# Antibody Fv variants against a DUF2635 domain-containing protein

This site on a DUF2635 domain-containing protein from Pseudomonadota posed a problem of mixed chemistry. Arginines lay close to aspartates, among phenylalanine, proline and aliphatic side chains, so a binder had to cover nonpolar surface while accommodating charges of both signs. All structures and binding outcomes here were predictions, unsupported by experimental measurement.

Target: MRVYPAPGLLCRDPVKKDLLPESGRDVSDNDLFWQRRLADGDVVTTPPKSTSAVTSATFRSNDE

Starting Fv: VH: QVQLVQSGAEVKKPGASVKVSCKAFGYTFTSYRMHWVRQAPGQGLEWVGWILPGNGRTRYAQKFQGRVTMTRDTSISTAYMELSRLRSDDTAVYYCAREGNSEYEAFDSWGQGTMVTVSS VL: DIQMTQSPSSVSASVGDRVTIACQASQYIYDLLNWYQQRPGKAPQLLIYAAENLQSGVPSRFSGSGSGTDFTLTINSLQPEDFATYYCQQSIGSLWTFGGGTKLEIK

Folding the sequences together gives this model.
């Protein structure tokens, strides 16, 4: 499946040690990490539409 | 600074319910998952569940499914945990904790704890 | 659910000693492992996130290592304030579980 960060969220890839790009990434459908992120709403499988007025998920991190 | 302030100690009888509050300061309450963790006297930490205050979504540990309800009031930046059908082994300190780093999902800020004592 | 096994359950040590605490996950969790310190009568505090990253304000004598299923917390040159209970915690998603804890006591 291809996964995208939910609008306004940051999601780290624990294998690549980087942030999941807004353009998405192909991952295994059976991967426990990605399935749990999908179930929790941190990632989506439909490309999100551009939301240019949405600020980054800075309010979801400690570095605000 | 980030601060979580919990309601005071509670003494309950078996079969009753308890509702613990956690008021958040110093950050955007709706943007971070709030977890509840308990600790029985002399024992380790046990995860109870989380709420995302922005939309009210919850996830509960299987052990508490059907007995715990997590809610929030975004107008006063306060999260709540209600545990029903209390029994003596629910005696514990109950902590709220903010999931601060969404990249790593660590609990970076903790409330002071609320002692709940269940005794006949 | 993912079970987290800590060892040892307790350890006696002296100021200046080096202590190593182990944590093992029942399933592969990448580096999604956090460490907390709990001093007597206090709430837990985050020490290390994602296996090896020190939380802001944590002394450099603390270090974390490991990935997959086997993780280690090391405390170099113990200080009096380090006598506490230490918990590991997996953070792979919607289910968060803690290890049983390791109590570090004065010898």
């Amino acid at each position: 499946m291809r996964v995208y960060p939910a609008p306004g969220l940051l999601c780290r890839d624990p294998v690549k040690k980087d942030l999941l790009p807004e353009s998405g990434r192909d991952v295994s459908d059976n991967d426990l990490f990605w399935q749990r992120r999908l179930a929790d709403g941190d990632v989506v499988t439909t490309p999100p539409k551009s939301t240019s007025a949405v600020t980054s998920a800075t309010f979801r991190s400690n570095d605000e | 600074q980030v601060q979580l302030v919990q309601s005071g100690a509670e003494v309950k009888k078996p079969g009753a319910s308890v509702k613990v509050s956690c008021k958040a300061f110093g950050y955007t309450f709706t943007s971070y998952r709030m977890h509840w963790v308990r600790q029985a006297p002399g024992q380790g930490l046990e995860w109870v569940g989380w709420i995302l205050p922005g939309n009210g979504r919850t996830r509960y540990a299987q052990k508490f499914q059907g007995r715990v309800t997590m809610t929030r009031d975004t107008s006063i930046s306060t999260a709540y945990m209600e545990l029903s059908r209390l029994r003596s082994d629910d005696t514990a300190v109950y902590y709220c904790a903010r999931e601060g780093n969404s990249e790593y999902e660590a609990f970076d800020s903790w409330g002071q704890g609320t002692m709940v004592t269940v005794s006949s | 659910d993912i079970q987290m096994t800590q060892s040892p359950s307790s350890v006696s040590a002296s100021v200046g000693d080096r202590v190593t605490i182990a944590c093992q996950a029942s399933q592969y969790i990448y580096d999604l492992l956090n460490w907390y310190q709990q001093r007597p009568g206090k709430a837990p505090q985050l020490l290390i996130y994602a296996a090896e990253n020190l939380q802001s304000g944590v002394p450099s004598r603390f270090s974390g290592s490991g990935s997959g299923t086997d993780f280690t917390l090391t405390i170099n040159s113990l200080q009096p304030e380090d006598f506490a209970t230490y918990y590991c915690q997996q953070s792979i998603g919607s289910l968060w579980t803690f290890g049983g804890g390791t109590k570090l006591e004065i010898k």

Residues were numbered sequentially along each chain, without an antibody numbering scheme.

1. Heavy-chain Y32V replaced a CDR-H1 tyrosine that hydrogen-bonded to the backbone of target T58. Predicted affinity stayed about level with that of the starting design, which was kept. The valine rested against target R60, a contact that may have offset the lost bond.

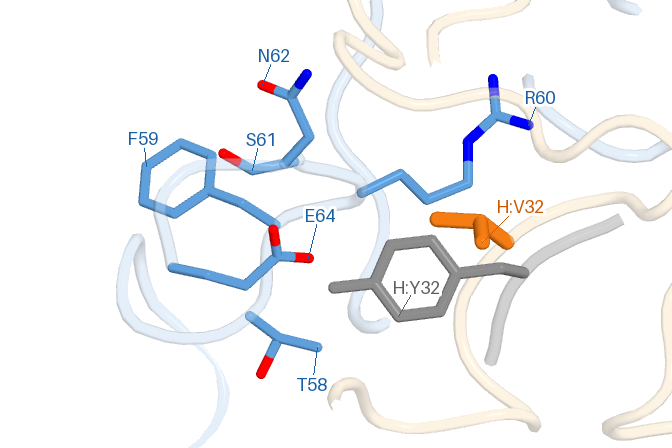
Heavy-chain Y32V near target T58 and R60, with the old side chain gray, the new one orange and target residues blue. Only one of the repeated predictions is pictured each time, with dashes for its possible hydrogen bonds; the description keeps to bonds found in a majority of the models.

2. Heavy-chain D108S changed a CDR-H3 aspartate that had no lasting contact with the target. The mutation was predicted to be harmless but was not adopted. The serine only grazed target E64, suggesting a peripheral position.

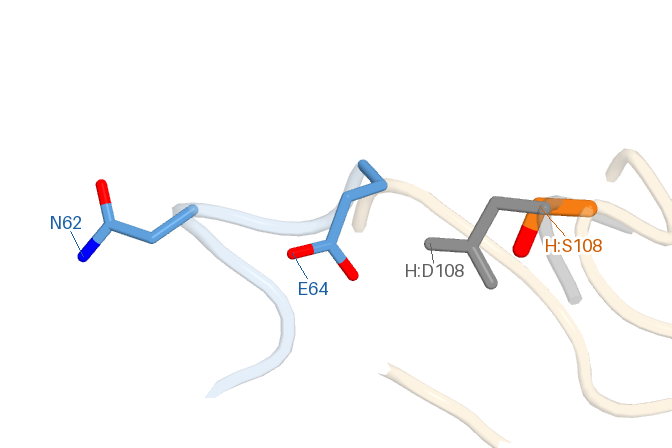
Heavy-chain D108S, with target N62 and E64.

3. Light-chain Y30N removed a CDR-L1 tyrosine that lay against target P14 and V15 and hydrogen-bonded to target D31. It was predicted to weaken binding and was dropped. The variant could not be placed reliably on the target, but a small polar amide was probably a poor substitute for a ring on nonpolar surface.

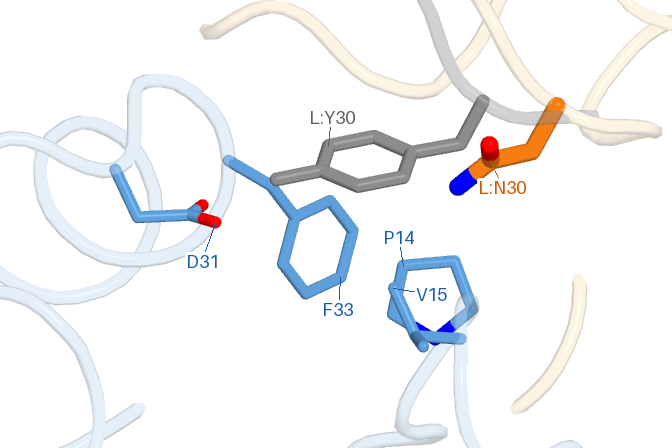
Light-chain Y30N, with target P14, V15, D31 and F33.

4. Light-chain Y30G took away the same side chain, which had touched target P14, V15 and D31. Predicted affinity decreased, leaving the starting Fv as the best design so far. The binding geometry was again uncertain; glycine presumably left the proline and valine uncovered and may have loosened the loop.

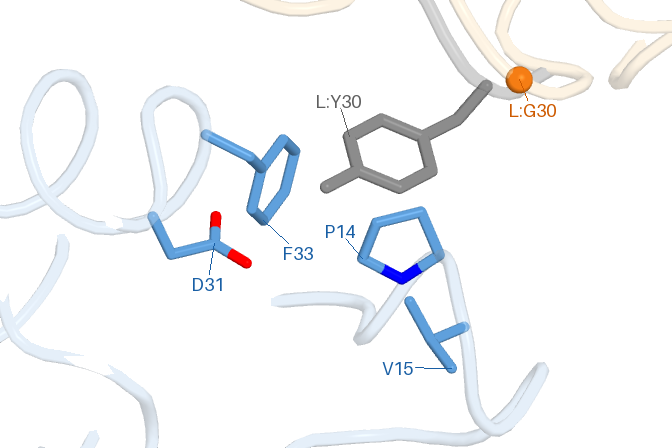
Light-chain Y30G, with target P14, V15, D31 and F33.

5. Light-chain I92Y exchanged a CDR-L3 isoleucine that sat against target L32 and F33. The mutation was predicted to strengthen binding and was carried forward. The tyrosine kept the contact with target F33 and hydrogen-bonded to target D31, while its backbone bonded to target R37. Elsewhere, light-chain Y30 lost its bond to target D31, and heavy-chain R59 settled against target D40. A ring with a polar tip likely suited this border between nonpolar and charged surface.

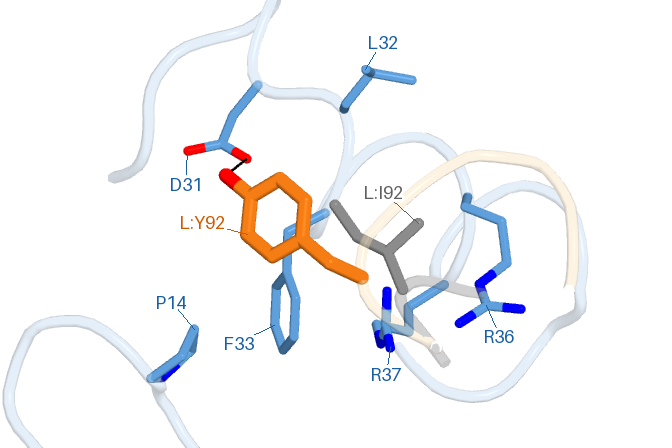
Light-chain I92Y, with target D31, L32, F33 and R37.

6. Heavy-chain E103A shortened a CDR-H3 glutamate lying across target L10, R12 and L19. This was expected to reduce affinity, so the glutamate stayed. Alanine reached only target R12, which suggested that the longer side chain mattered for packing, whatever its charge contributed.

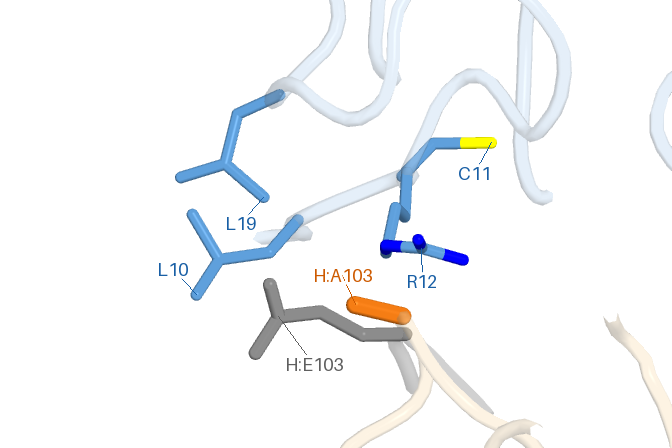
Heavy-chain E103A, with target L10, R12 and L19.

7. Heavy-chain E105M replaced a CDR-H3 glutamate that formed salt bridges with target R36 and R37 but sat near the negative charge of target D42. The change was predicted to be harmful and was discarded. Methionine leaned on target F33 and R37, the Fv shifted, and backbone hydrogen bonds to target L10 and D40 disappeared. The salt bridges apparently outweighed any repulsion.

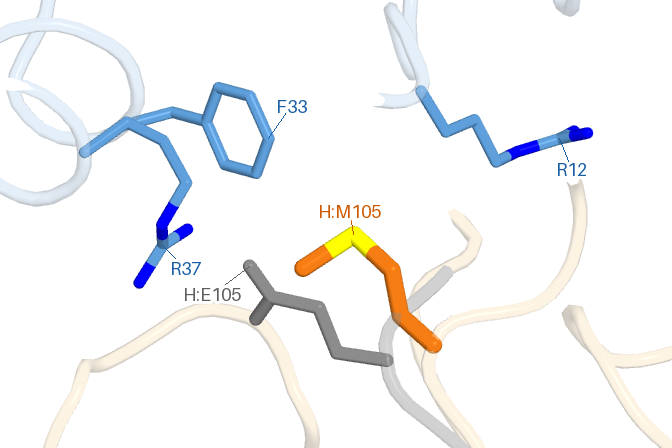
Heavy-chain E105M, with target R12, F33 and R37 and the old binder overlaid on the new pose.

8. Light-chain Y92R altered the tyrosine that touched target F33 and bonded to target D31 and, through its backbone, R37. Predicted affinity fell below that of the best design so far. Arginine formed a salt bridge with target D31 and still met F33, but light-chain positions 91 and 92 both lost their backbone bonds to target R37. A flexible, positive side chain may have seated the loop poorly beside the target's arginines.

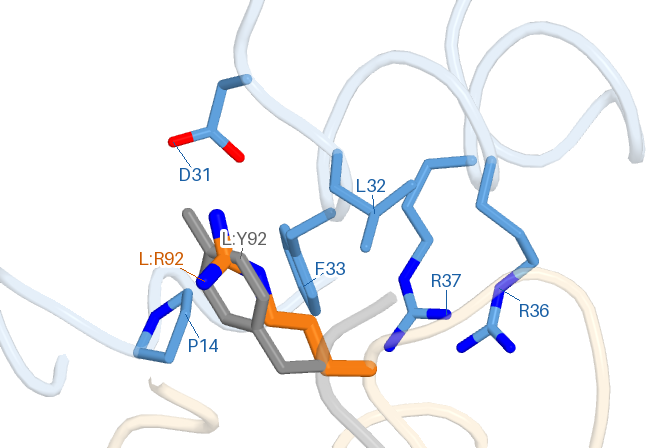
Light-chain Y92R, with target D31, F33, R36 and R37.

9. Heavy-chain E105W put a bulky ring in place of the glutamate paired with target R36 and R37. It was predicted to weaken binding and was set aside. In a shifted complex, tryptophan contacted target C11, F33 and R37 and hydrogen-bonded to target D42. As with methionine, added packing seemed unable to replace charge pairing.

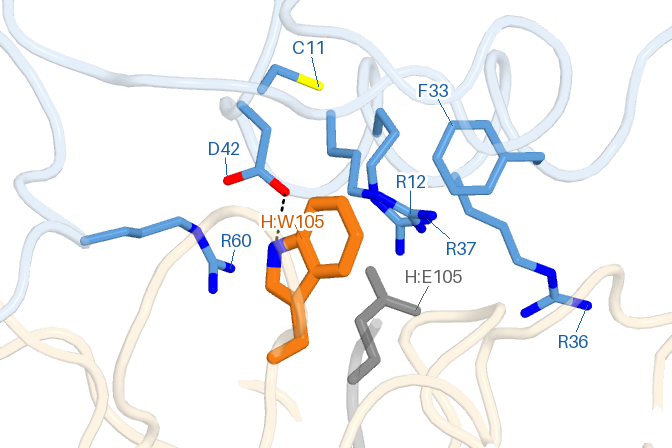
Heavy-chain E105W, with target C11, F33, R36, R37 and D42.

10. Heavy-chain R57K swapped a CDR-H2 arginine that rested on target D40 and hydrogen-bonded to the backbone of target A39 and D40. Expected affinity was essentially unchanged, and arginine was retained. Lysine reproduced those contacts, while heavy-chain R33 gained a salt bridge with target D40. Either long, basic donor appeared adequate.

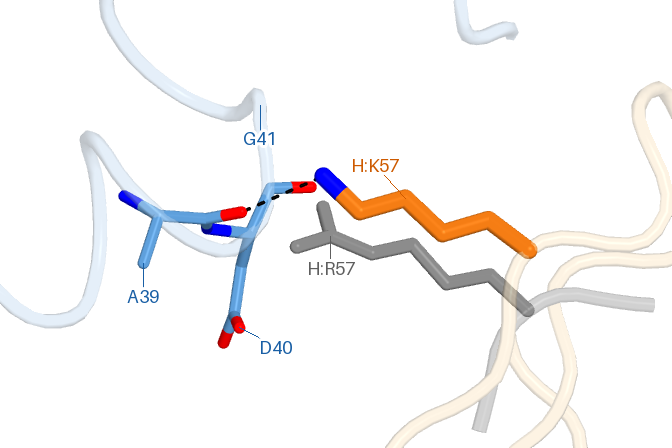
Heavy-chain R57K, with target A39, D40 and G41.

11. Heavy-chain G100V added a branched side chain at a CDR-H3 position with no persistent target contact. Predicted affinity decreased, so glycine remained. Valine found no partner either, and direct contacts did not explain the result. Heavy-chain R57 lost its bond to the backbone of target D40, possibly an indirect effect of loop strain.

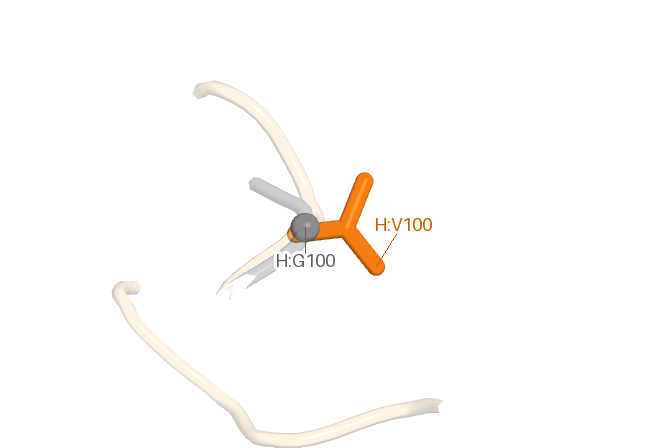
Heavy-chain G100V, with the old binder overlaid on the new pose and no target residue close enough to draw.

12. Light-chain Y30D introduced an acid where tyrosine covered target P14 and V15. The mutation was expected to reduce affinity sharply and was rejected. No dependable binding geometry emerged. Like asparagine and glycine, aspartate lacked the ring, and placing a charge against nonpolar surface may have added a further cost.

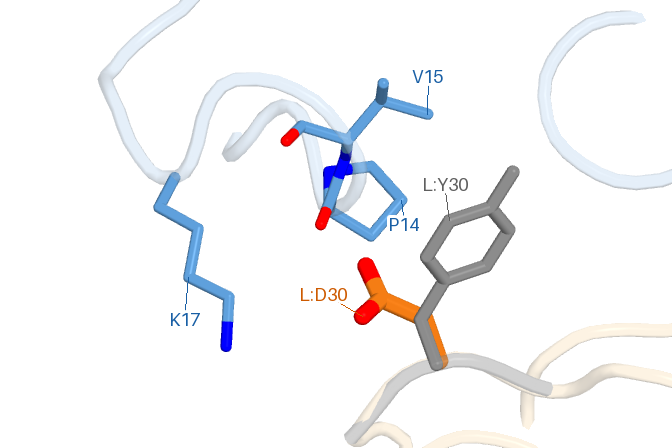
Light-chain Y30D overlaid on the earlier design's pose, with target P14, V15 and K17.

13. Light-chain Y92F removed the hydroxyl from the tyrosine that contacted target D31, F33 and R37. This was predicted to be harmful, and tyrosine was kept. Phenylalanine lay against target L32 and F33 and preserved the backbone bond to target R37, but the bond to target D31 vanished and the Fv moved. Together with isoleucine and arginine, it suggested that this position favored a ring and a polar tip in combination.

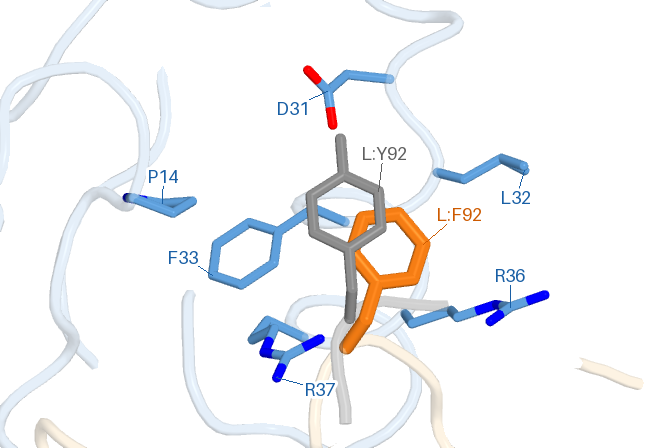
Light-chain Y92F, with target D31, L32, F33 and R37.

14. Light-chain L32F enlarged a CDR-L1 leucine that touched target P14 and F33. Predicted affinity increased, and the variant became the best design so far. Phenylalanine kept both contacts and also reached target R12, probably filling the space more completely. Heavy-chain S102 now met target L9, and heavy-chain E103 formed a backbone-to-backbone bond with target L10. Hydrogen bonds from heavy-chain R57 to target D40 and from light-chain Y92 to target D31 were lost, so neither seemed indispensable.

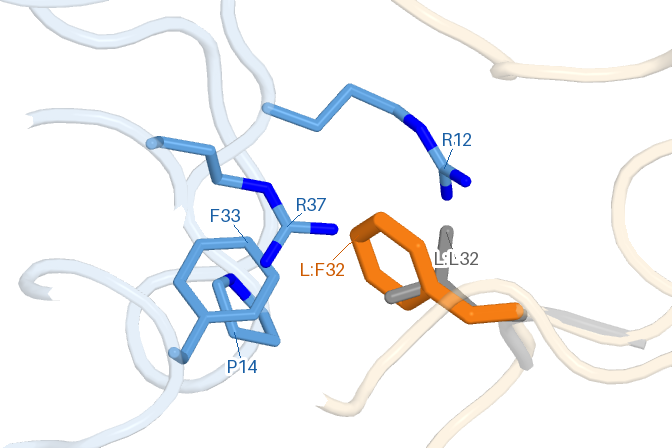
Light-chain L32F, with target R12, P14, F33 and R37 and the old binder overlaid on the new pose.

15. Light-chain S91T added a methyl group to a CDR-L3 serine whose backbone hydrogen-bonded to target R36 and R37. It was expected to enhance affinity and was carried forward. Threonine made the same bonds, leaving the gain unexplained by contacts; its branching may have steadied the loop.

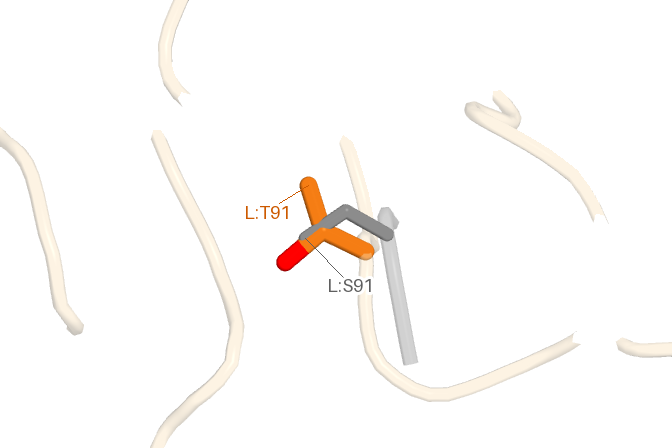
Light-chain S91T, with no target residue close enough to draw.

16. Heavy-chain G100R placed a long, charged side chain on the CDR-H3 glycine, which by then just brushed target T58. The mutation was predicted to be harmless but was not kept. Arginine made no lasting target contact. Unlike valine, it does not branch next to the backbone, which might explain the tolerance, although the two were tried in different designs.

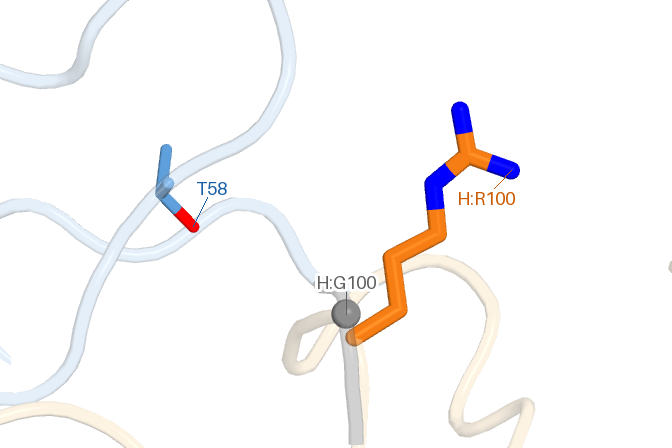
Heavy-chain G100R, with target T58.

17. Light-chain D31K reversed the charge of a CDR-L1 aspartate that formed a salt bridge with target R12. It was predicted to weaken binding, so aspartate stayed. Lysine found no stable partner. Heavy-chain E103 gained a salt bridge with target R12 but lost its backbone bond to that residue, an exchange that apparently did not compensate.

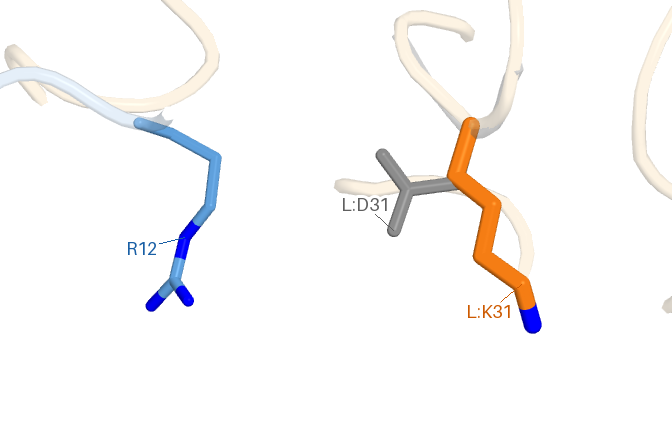
Light-chain D31K, with target R12.

The best design overall carried light-chain I92Y, L32F and S91T and was predicted to bind far more strongly than the starting Fv, with a confidently modelled interface.

Final Fv: VH: QVQLVQSGAEVKKPGASVKVSCKAFGYTFTSYRMHWVRQAPGQGLEWVGWILPGNGRTRYAQKFQGRVTMTRDTSISTAYMELSRLRSDDTAVYYCAREGNSEYEAFDSWGQGTMVTVSS VL: DIQMTQSPSSVSASVGDRVTIACQASQYIYDFLNWYQQRPGKAPQLLIYAAENLQSGVPSRFSGSGSGTDFTLTINSLQPEDFATYYCQQTYGSLWTFGGGTKLEIK

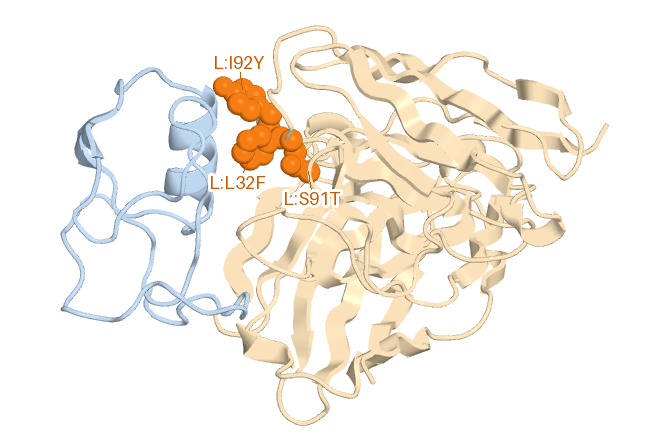
The whole final complex, with the target pale blue, the binder pale orange and side chains that differ from the start as orange spheres.

The predictions favored aromatic cover over target P14, V15 and F33, supplied by light-chain Y30, F32 and Y92. They also favored acids facing the target's arginines: light-chain D31 for target R12, and heavy-chain E105 for target R36 and R37. Heavy-chain E103 provided reach across target L10, R12 and L19, and threonine was preferred to serine at light-chain 91. Either arginine or lysine served at heavy-chain 57. Heavy-chain R33 and R59 paired with target D42 and D40, respectively, but were never varied.

The predictions argued against small or polar replacements for the light-chain Y30 ring, especially aspartate, and against isoleucine, arginine or phenylalanine at light-chain 92. They also disfavored trading the heavy-chain E105 salt bridges for nonpolar bulk, reversing the charge of light-chain D31, trimming heavy-chain E103 to alanine and placing valine at heavy-chain 100.